Nanobody substitutions against a Flavobacteriia PadR family regulator

The nanobody covered a surface of loops and adjoining helices on a PadR family transcriptional regulator from Flavobacteriia. The patch was rich in lysine, arginine and asparagine, with some glutamates and hydrophobic side chains among them. Nothing here was measured: all structures and outcomes came from computational prediction.

Target sequence: MDLKENEKKELDKLKIGQLVRSMMTIILERDLISEIEIQNLLKKDYSKFNFNVIFPILKKVDKKIPLKDNLLINGNPRYYAKPIENRKTEYLLTNEWKEYNREDFMNWLKRKVSDL

Starting nanobody: EVQLVESGGGLVQPGGSLRLSCAASGFSLDDDISIHWVRRAPGKGEELVARILGDNSYTYYADSVKGRFTISADISKNTAYLQMNSLRVEDTAVYYCARPEFGDPDDDDDEPKLHWGQGTLVTVSS

Computed backbone of the complex, before any changes:
């Protein structure tokens, strides 16, 4: 994704969680990454390697259980509560962001997302 | 009540070693709760130094400390450790251990906050 210089400056002002939530909402709702990439974001090892996080970037919503329970890993809410839809599937986005993850996220964006 | 208590800081010469401890209470390290070592030097922001899951299945190190620092956890003592070897003047900082706080997601707060310990001062000086 090639952003104009002023757009990059505005993204730099967002806290990392605001940045990731805003960008991933756009990316998924507008179908800007492949299904293969979405499947990769569901994997723990891929998420660790590309984003330096512990748990998968995305999790599919299991409609058979309450949404609040979908947020949990070992009893702790590790995902933001608002689902993001892509191609009739709902996904949850990890909440495991700190400023030291910002560069990893921005590098992934540059590699995998062509345009917004 | 969740508490994290750091210890082991002090004054050490360059090239020396220190071992920091982070004693946890109010939660268990074996519940997939990560422990973070974060440092703040005068005039500098926060730097994540190292991160671990309590079963030792995940570790992370900042490039500035790779090969010199080792993070570990002992579930039986509910304690995480940061072994710091080959210390440099640039490692001088207050070192905090922290864990994620898990509450309801907040649209105004873009990530879970960290629950911080009190910090322990490490001074590397001749």
């Amino acid at each position: 994704m090639d952003l104009k210089e002023n757009e990059k400056k505005e993204l730099d002002k967002l806290k990392i969680g605001q940045l990731v939530r805003s960008m991933m909402t756009i990316i998924l709702e507008r179908d800007l990454i492949s299904e293969i990439e979405i499947q990769n974001l569901l994997k723990k090892d891929y998420s660790k390697f590309n984003f330096n996080v512990i748990f998968p970037i995305l999790k599919k919503v299991d409609k058979k259980i309450p949404l609040k329970d979908n947020l949990l890993i070992n009893g702790n809410p590790r995902y933001y509560a608002k689902p993001i839809e892509n191609r009739k599937t709902e996904y949850l986005l990890t909440n495991e962001w700190k400023e030291y993850n910002r560069e990893d996220f921005m590098n992934w964006l540059k590699r995998k997302v062509s345009d917004l | 009540e969740v508490q994290l208590v750091e210890s082991g800081g002090g004054l050490v010469q360059p090239g020396g070693s220190l071992r920091l401890s982070c004693a946890a209470s109010g939660f268990s390290l074996d519940d997939d709760i990560s422990i973070h070592w974060v440092r703040r030097a005068p005039g500098k922001g926060e730097e994540l130094v190292a991160r671990i899951l309590g079963d030792n299945s995940y570790t992370y190190y900042a490039d500035s400390v790779k090969g010199r620092f080792t993070i570990s956890a002992d579930i039986s003592k509910n304690t995480a450790y940061l072994q710091m070897n080959s210390l440099r003047v640039e490692d001088t900082a207050v070192y905090y251990c922290a864990r994620p706080e898990f509450g309801d997601p907040d649209d105004d707060d873009d990530e879970p906050k960290l629950h911080w310990g009190q910090g322990t001062l490490v001074t590397v000086s001749s």

Numbering runs sequentially along each chain, without an antibody scheme. Each candidate was made from and compared with the reference, meaning the best design up to that point.

Candidate 1. Y58R in CDR2, with D104G and D107S in CDR3, came out behind in the prediction. Y58 had rested against target K48, V53 and I54 and hydrogen-bonded to N52, while neither aspartate had a steady partner. Losing the tyrosine's contacts was a plausible cause, but the substitutions were not separated, and the candidate could not be placed reliably on the target.

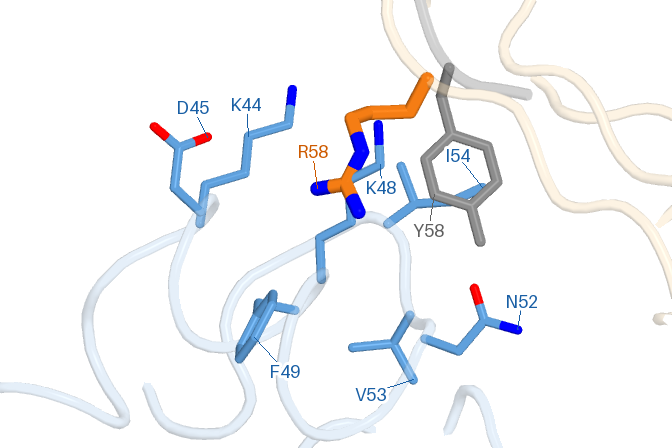
Y58R near target K48, N52, V53 and I54, with the candidate laid onto the reference pose (old side chain gray, new one orange, target residues blue). Here and below, any dashes link polar atoms that lie close in one sampled model; only those that persist from model to model count as bonds in the text.

Candidate 2. With S34M in CDR1 and D106T and E111D in CDR3, predicted binding was far weaker. S34 had grazed target I54, E111 had lightly touched residues including I16 and K98, and D106 had made no lasting contact. No dependable binding geometry emerged, and those sparse contacts did not explain the loss.

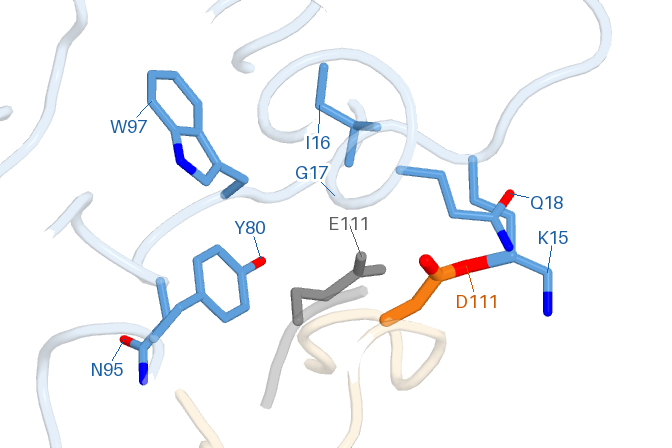
E111D with target K15, I16, G17, Y80 and W97.

Candidate 3. R51W in CDR2 was computed to be highly unfavorable. The arginine had formed a salt bridge with target E96, hydrogen-bonded to the N52 backbone and leaned on I54. Tryptophan has neither its charge nor its flexibility, which probably explained why no clear complex was found.

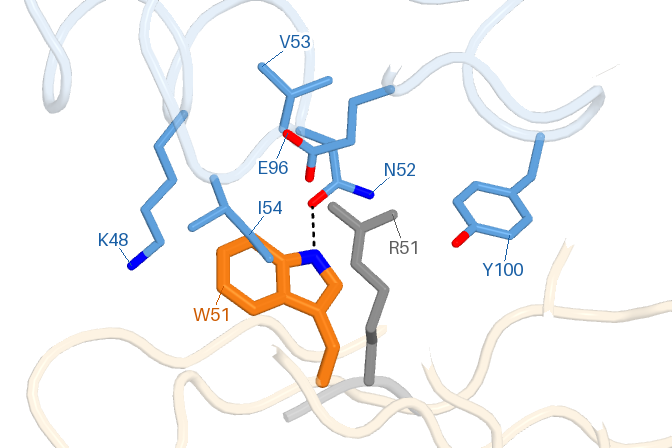
R51W among target N52, I54, E96 and Y100.

Candidate 4. D32K in CDR1 left predicted binding about the same and was not kept. Lysine retained the contact with target F55 and the main-chain hydrogen bond to R78, but lost the packing and hydrogen bond with N74 and sat near the like-charged K44. A negative charge here therefore seemed dispensable.

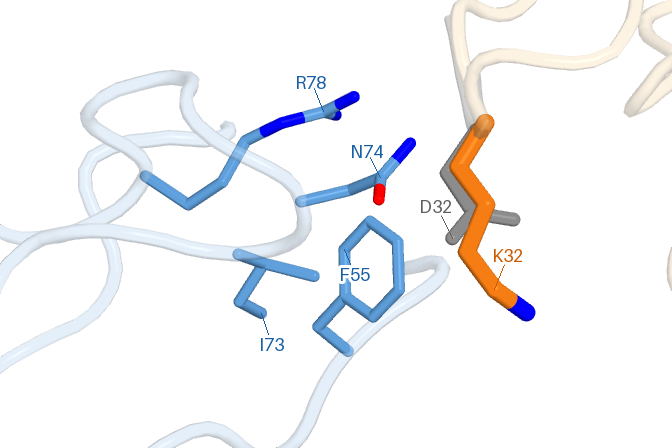
D32K beside target F55, N74 and R78.

Candidate 5. D32I was strongly disfavored by the calculation. The aspartate's contacts with target F55, N74 and R78 gave way to an uncertain placement of the whole nanobody. Since lysine had been tolerated, isoleucine's branched, nonpolar side chain was a likelier problem than the lost charge.

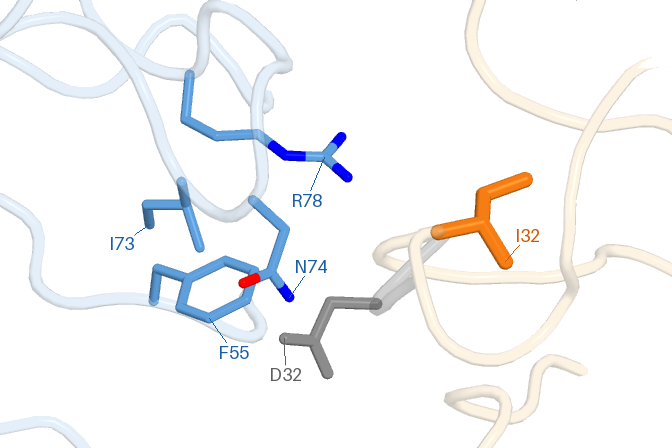
D32I beside target F55, N74 and R78.

Candidate 6. L114N in CDR3 was predicted to destabilize the complex. Leucine had lain against target K98, whose long hydrocarbon stem can support nonpolar packing. A polar asparagine may have suited that role poorly, though there was no trustworthy structure to check.

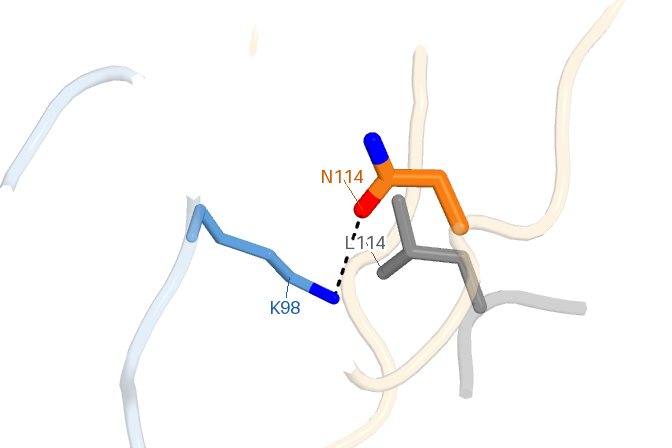
L114N next to target K98.

Candidate 7. S34M alone came out far behind in the prediction, so it could have accounted for the loss in candidate 2. Serine had only brushed target I54, and the methionine version had no well-defined pose. Perhaps the position lacked room for a longer side chain.

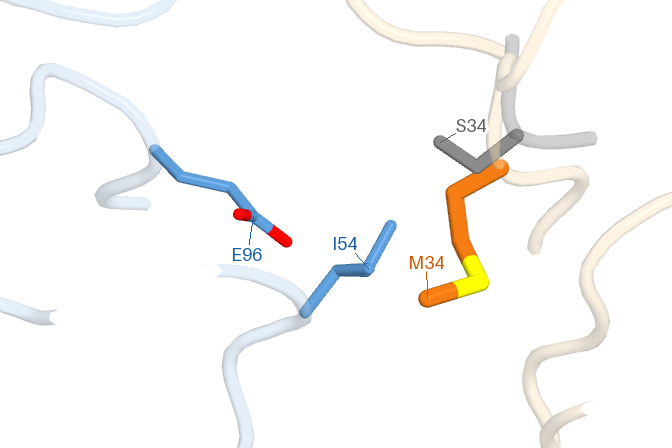
S34M with target I54 and E96.

Candidate 8. Combining L53W in CDR2 with G103V and D110G in CDR3 made predicted binding much weaker. L53 had contacted target I54, G103 had skimmed P77, and D110 had sat against G17 and Q18 while its backbone hydrogen-bonded to Y80. Added bulk or a looser loop might have been responsible, but the binding geometry was unresolved and no single substitution could be blamed.

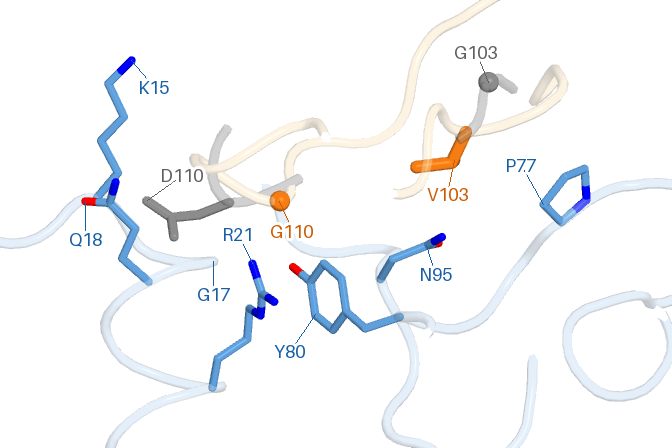
D110G and G103V with target G17, Q18, P77 and Y80.

Candidate 9. P112L in CDR3 was predicted to stabilize the complex, and this candidate became the reference. Proline had touched target N95 and made a main-chain hydrogen bond to K98. Leucine instead packed against K98 and formed a backbone-to-backbone hydrogen bond with W97, plausibly using the amide hydrogen that proline lacks. Nearby, binder D110 gained contact with target K15 and a backbone pairing with G17. Binder R51 added a hydrogen bond to target N52, while Y58 lost touch with target V53.

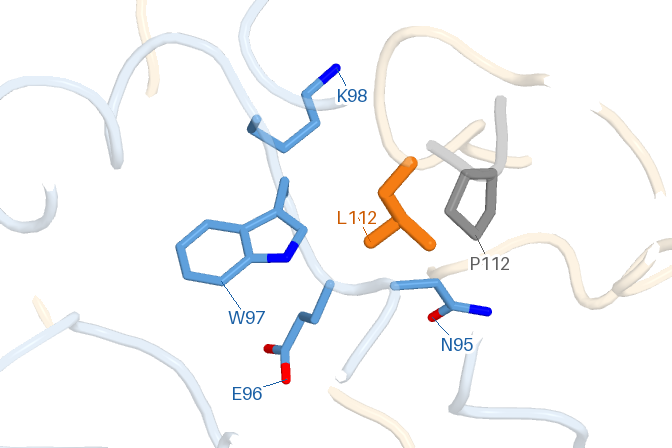
P112L along target N95, E96, W97 and K98.

Candidate 10. L114P was computed to be very unfavorable. In the new reference, L114 only grazed target K98, so lost packing seemed too small an explanation. Proline may have distorted the end of CDR3, although the modelled complex was too uncertain to show it.

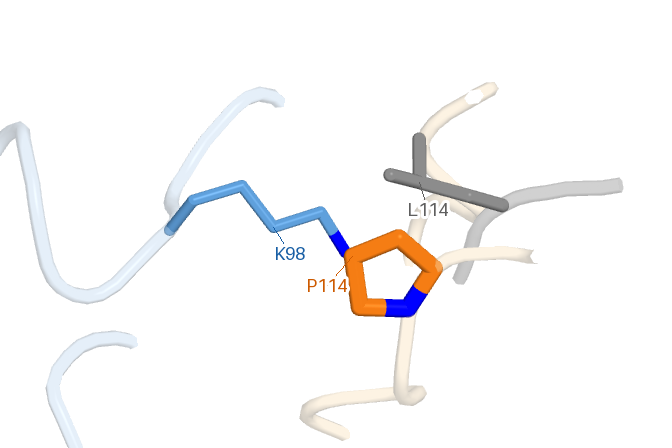
L114P next to target K98.

Candidate 11. D32N and I33L in CDR1, together with L114I, fell far behind in the prediction. D32 had engaged target F55, N74 and R78, whereas I33 had only brushed N76 and R78, as L114 had K98. All were conservative swaps, yet the nanobody found no convincing placement, and the contacts did not reveal why.

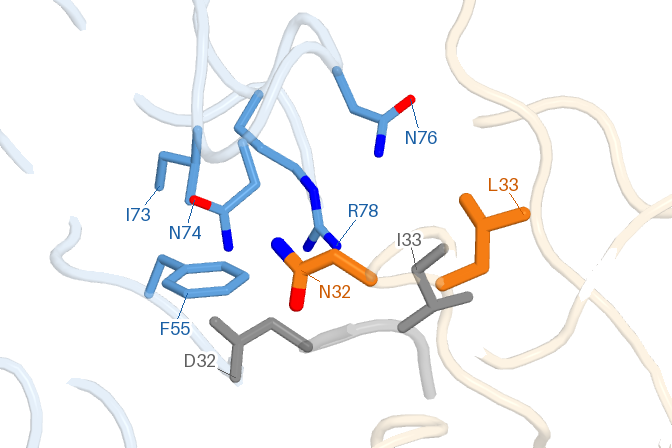
D32N and I33L near target F55, N74, N76 and R78.

Candidate 12. E111D, now on its own, gave weaker predicted binding. In the reference, glutamate packed against target K98, formed a salt bridge with it and hydrogen-bonded to the E99 backbone. Aspartate instead contacted K15 and the backbone of I16 and G17, while staying near the negative charge of E99. Binder D110 also lost its hold on target K15 and its backbone bond with G17. The shorter acid apparently lacked the reach for K98.

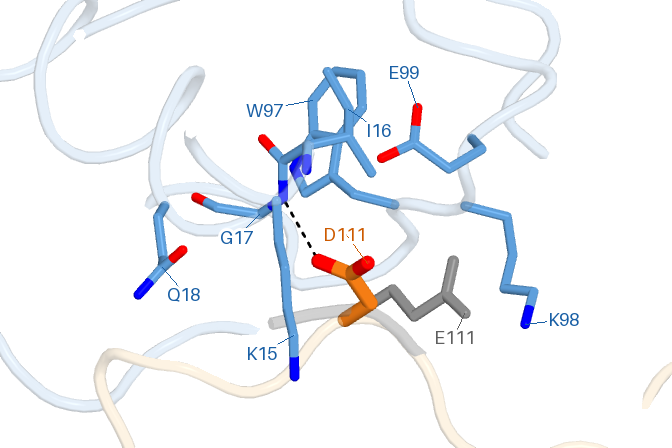
E111D among target K15, I16, G17, K98 and E99.

Candidate 13. E111M was disfavored by the calculation. Methionine lay against target I16 but replaced neither the salt bridge to K98 nor the hydrogen bond to E99. Taken with the aspartate result, this suggested that the position needed both length and charge.

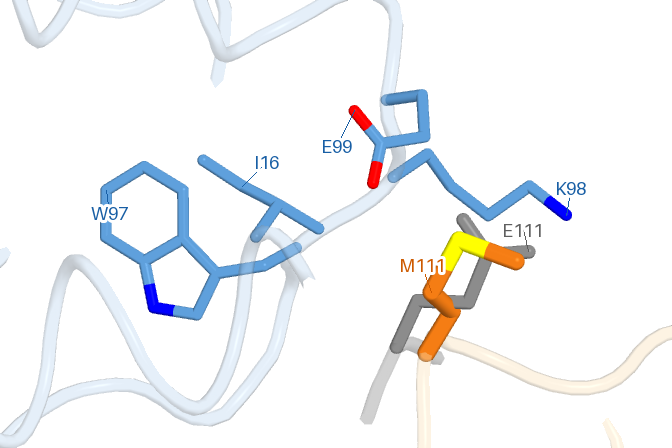
E111M with target I16, W97, K98 and E99.

Candidate 14. I33Y came out about level in the prediction, and the reference stood. Where isoleucine had made glancing contact with target N76 and R78, tyrosine packed against N76 and hydrogen-bonded to it. Binder R51 lost its salt bridge with target E96, however, which may have offset the gain.

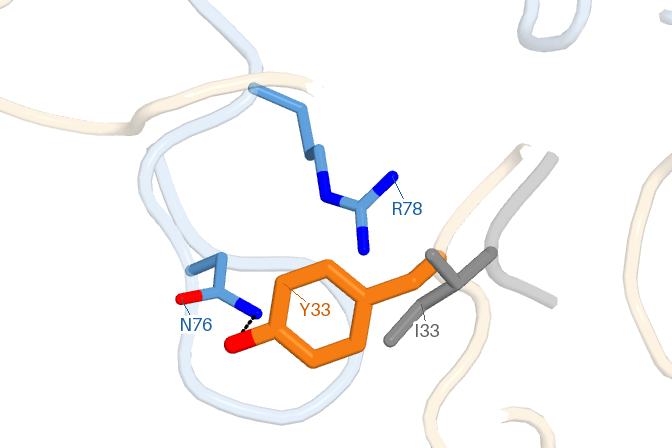
I33Y beside target N76 and R78.

Candidate 15. For I33D, predicted binding was weaker. Aspartate scarcely reached target R78 and formed no salt bridge, while binder D110 lost a hydrogen bond to target Q18. Given the tolerance for tyrosine, a small charged residue may have supported CDR1 less well than a bulky one.

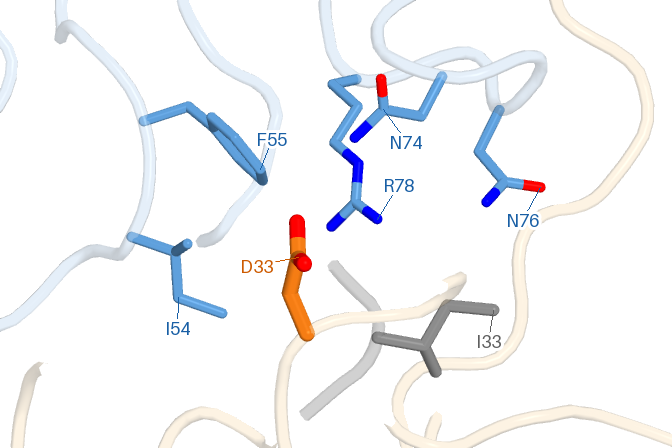
I33D near target F55, N74, N76 and R78.

Candidate 16. F102Y, G103R and P105S, all in CDR3, were favored by the calculation and carried forward with P112L. Tyrosine kept the ring's packing against target N76, P77 and R78, reached E96, and hydrogen-bonded to R78 and E96. R103 merely grazed target P77 and N95, and S105 gave up proline's contacts with L71 and P77. Binder D106 took over from D108 in a salt bridge with target R21, the D31 backbone gained a hydrogen bond to target R78, and R51 lost its salt bridge with target E96. The tyrosine hydroxyl was an appealing explanation, but it was never tested alone.

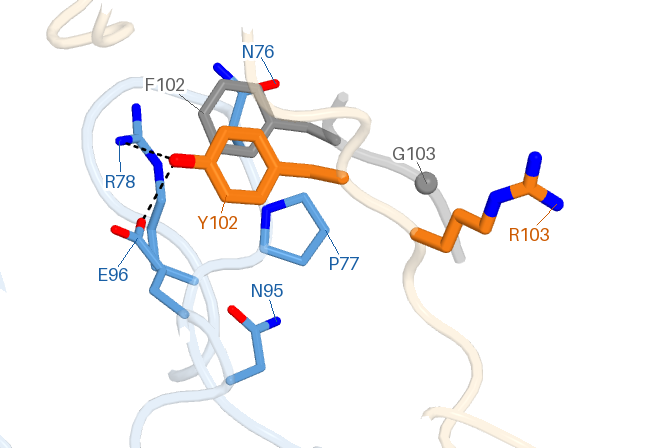
F102Y and G103R with target N76, P77, R78, N95 and E96.

Candidate 17. Y58K made predicted binding stronger and was kept. Tyrosine had rested on target K48 and I54 and hydrogen-bonded to N52, whereas lysine lay along N52 and hydrogen-bonded to the K48 backbone. Among other shifts, binder H36 replaced R51 in hydrogen-bonding to target Y100, and D31 replaced D32 in packing against target N74. Reaching a backbone carbonyl may have let lysine suit this basic patch. Arginine here had been tried only with other substitutions in an earlier background, so candidate 1 offered no clean comparison.

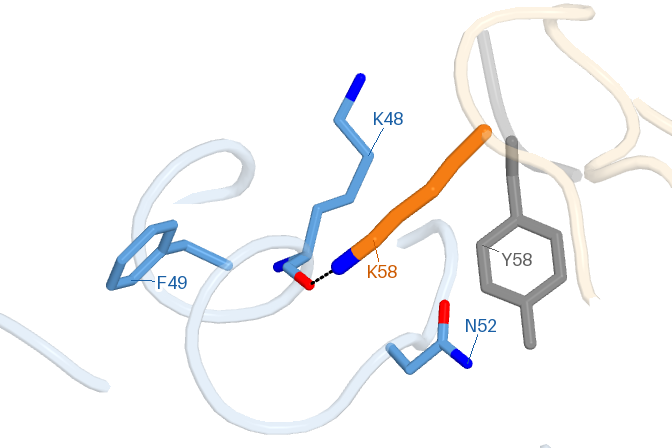
Y58K near target K48, F49 and N52, with the previous binder laid onto the new pose.

Candidate 17 was the best design overall. It carried Y58K, F102Y, G103R, P105S and P112L, had a confidently modelled interface, and came out far ahead of the start in the prediction.

Final nanobody: EVQLVESGGGLVQPGGSLRLSCAASGFSLDDDISIHWVRRAPGKGEELVARILGDNSKTYYADSVKGRFTISADISKNTAYLQMNSLRVEDTAVYYCARPEYRDSDDDDDELKLHWGQGTLVTVSS

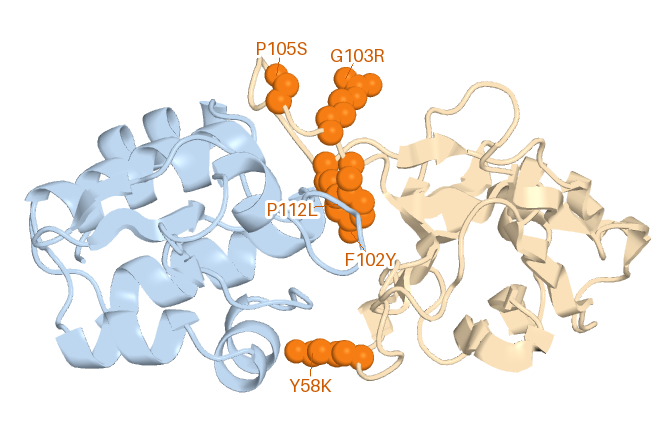
The final complex, with the target pale blue, the binder pale orange and side chains that differ from the start as orange spheres.

Against this target, the predictions favored a CDR3 that paired with the target's backbone and met its basic residues with acids. That meant leucine at 112 for the W97 backbone bond and K98 packing, and a full-length glutamate at 111 for the K98 salt bridge. In the final model, binder D110 also paired with target G17, while D104 and D106 formed salt bridges with target K68 and R21. Tyrosine at 102 linked target R78 and E96, though it was favored only as part of a group.

Elsewhere in the binder, the predictions favored arginine at 51, lysine at 58, a small serine at 34 and leucine at 114. Position 32 accepted aspartate or lysine, and position 33 isoleucine or tyrosine. They argued against tryptophan at 51, methionine at 34, isoleucine at 32, aspartate at 33, a shorter or uncharged residue at 111, and asparagine or proline at 114.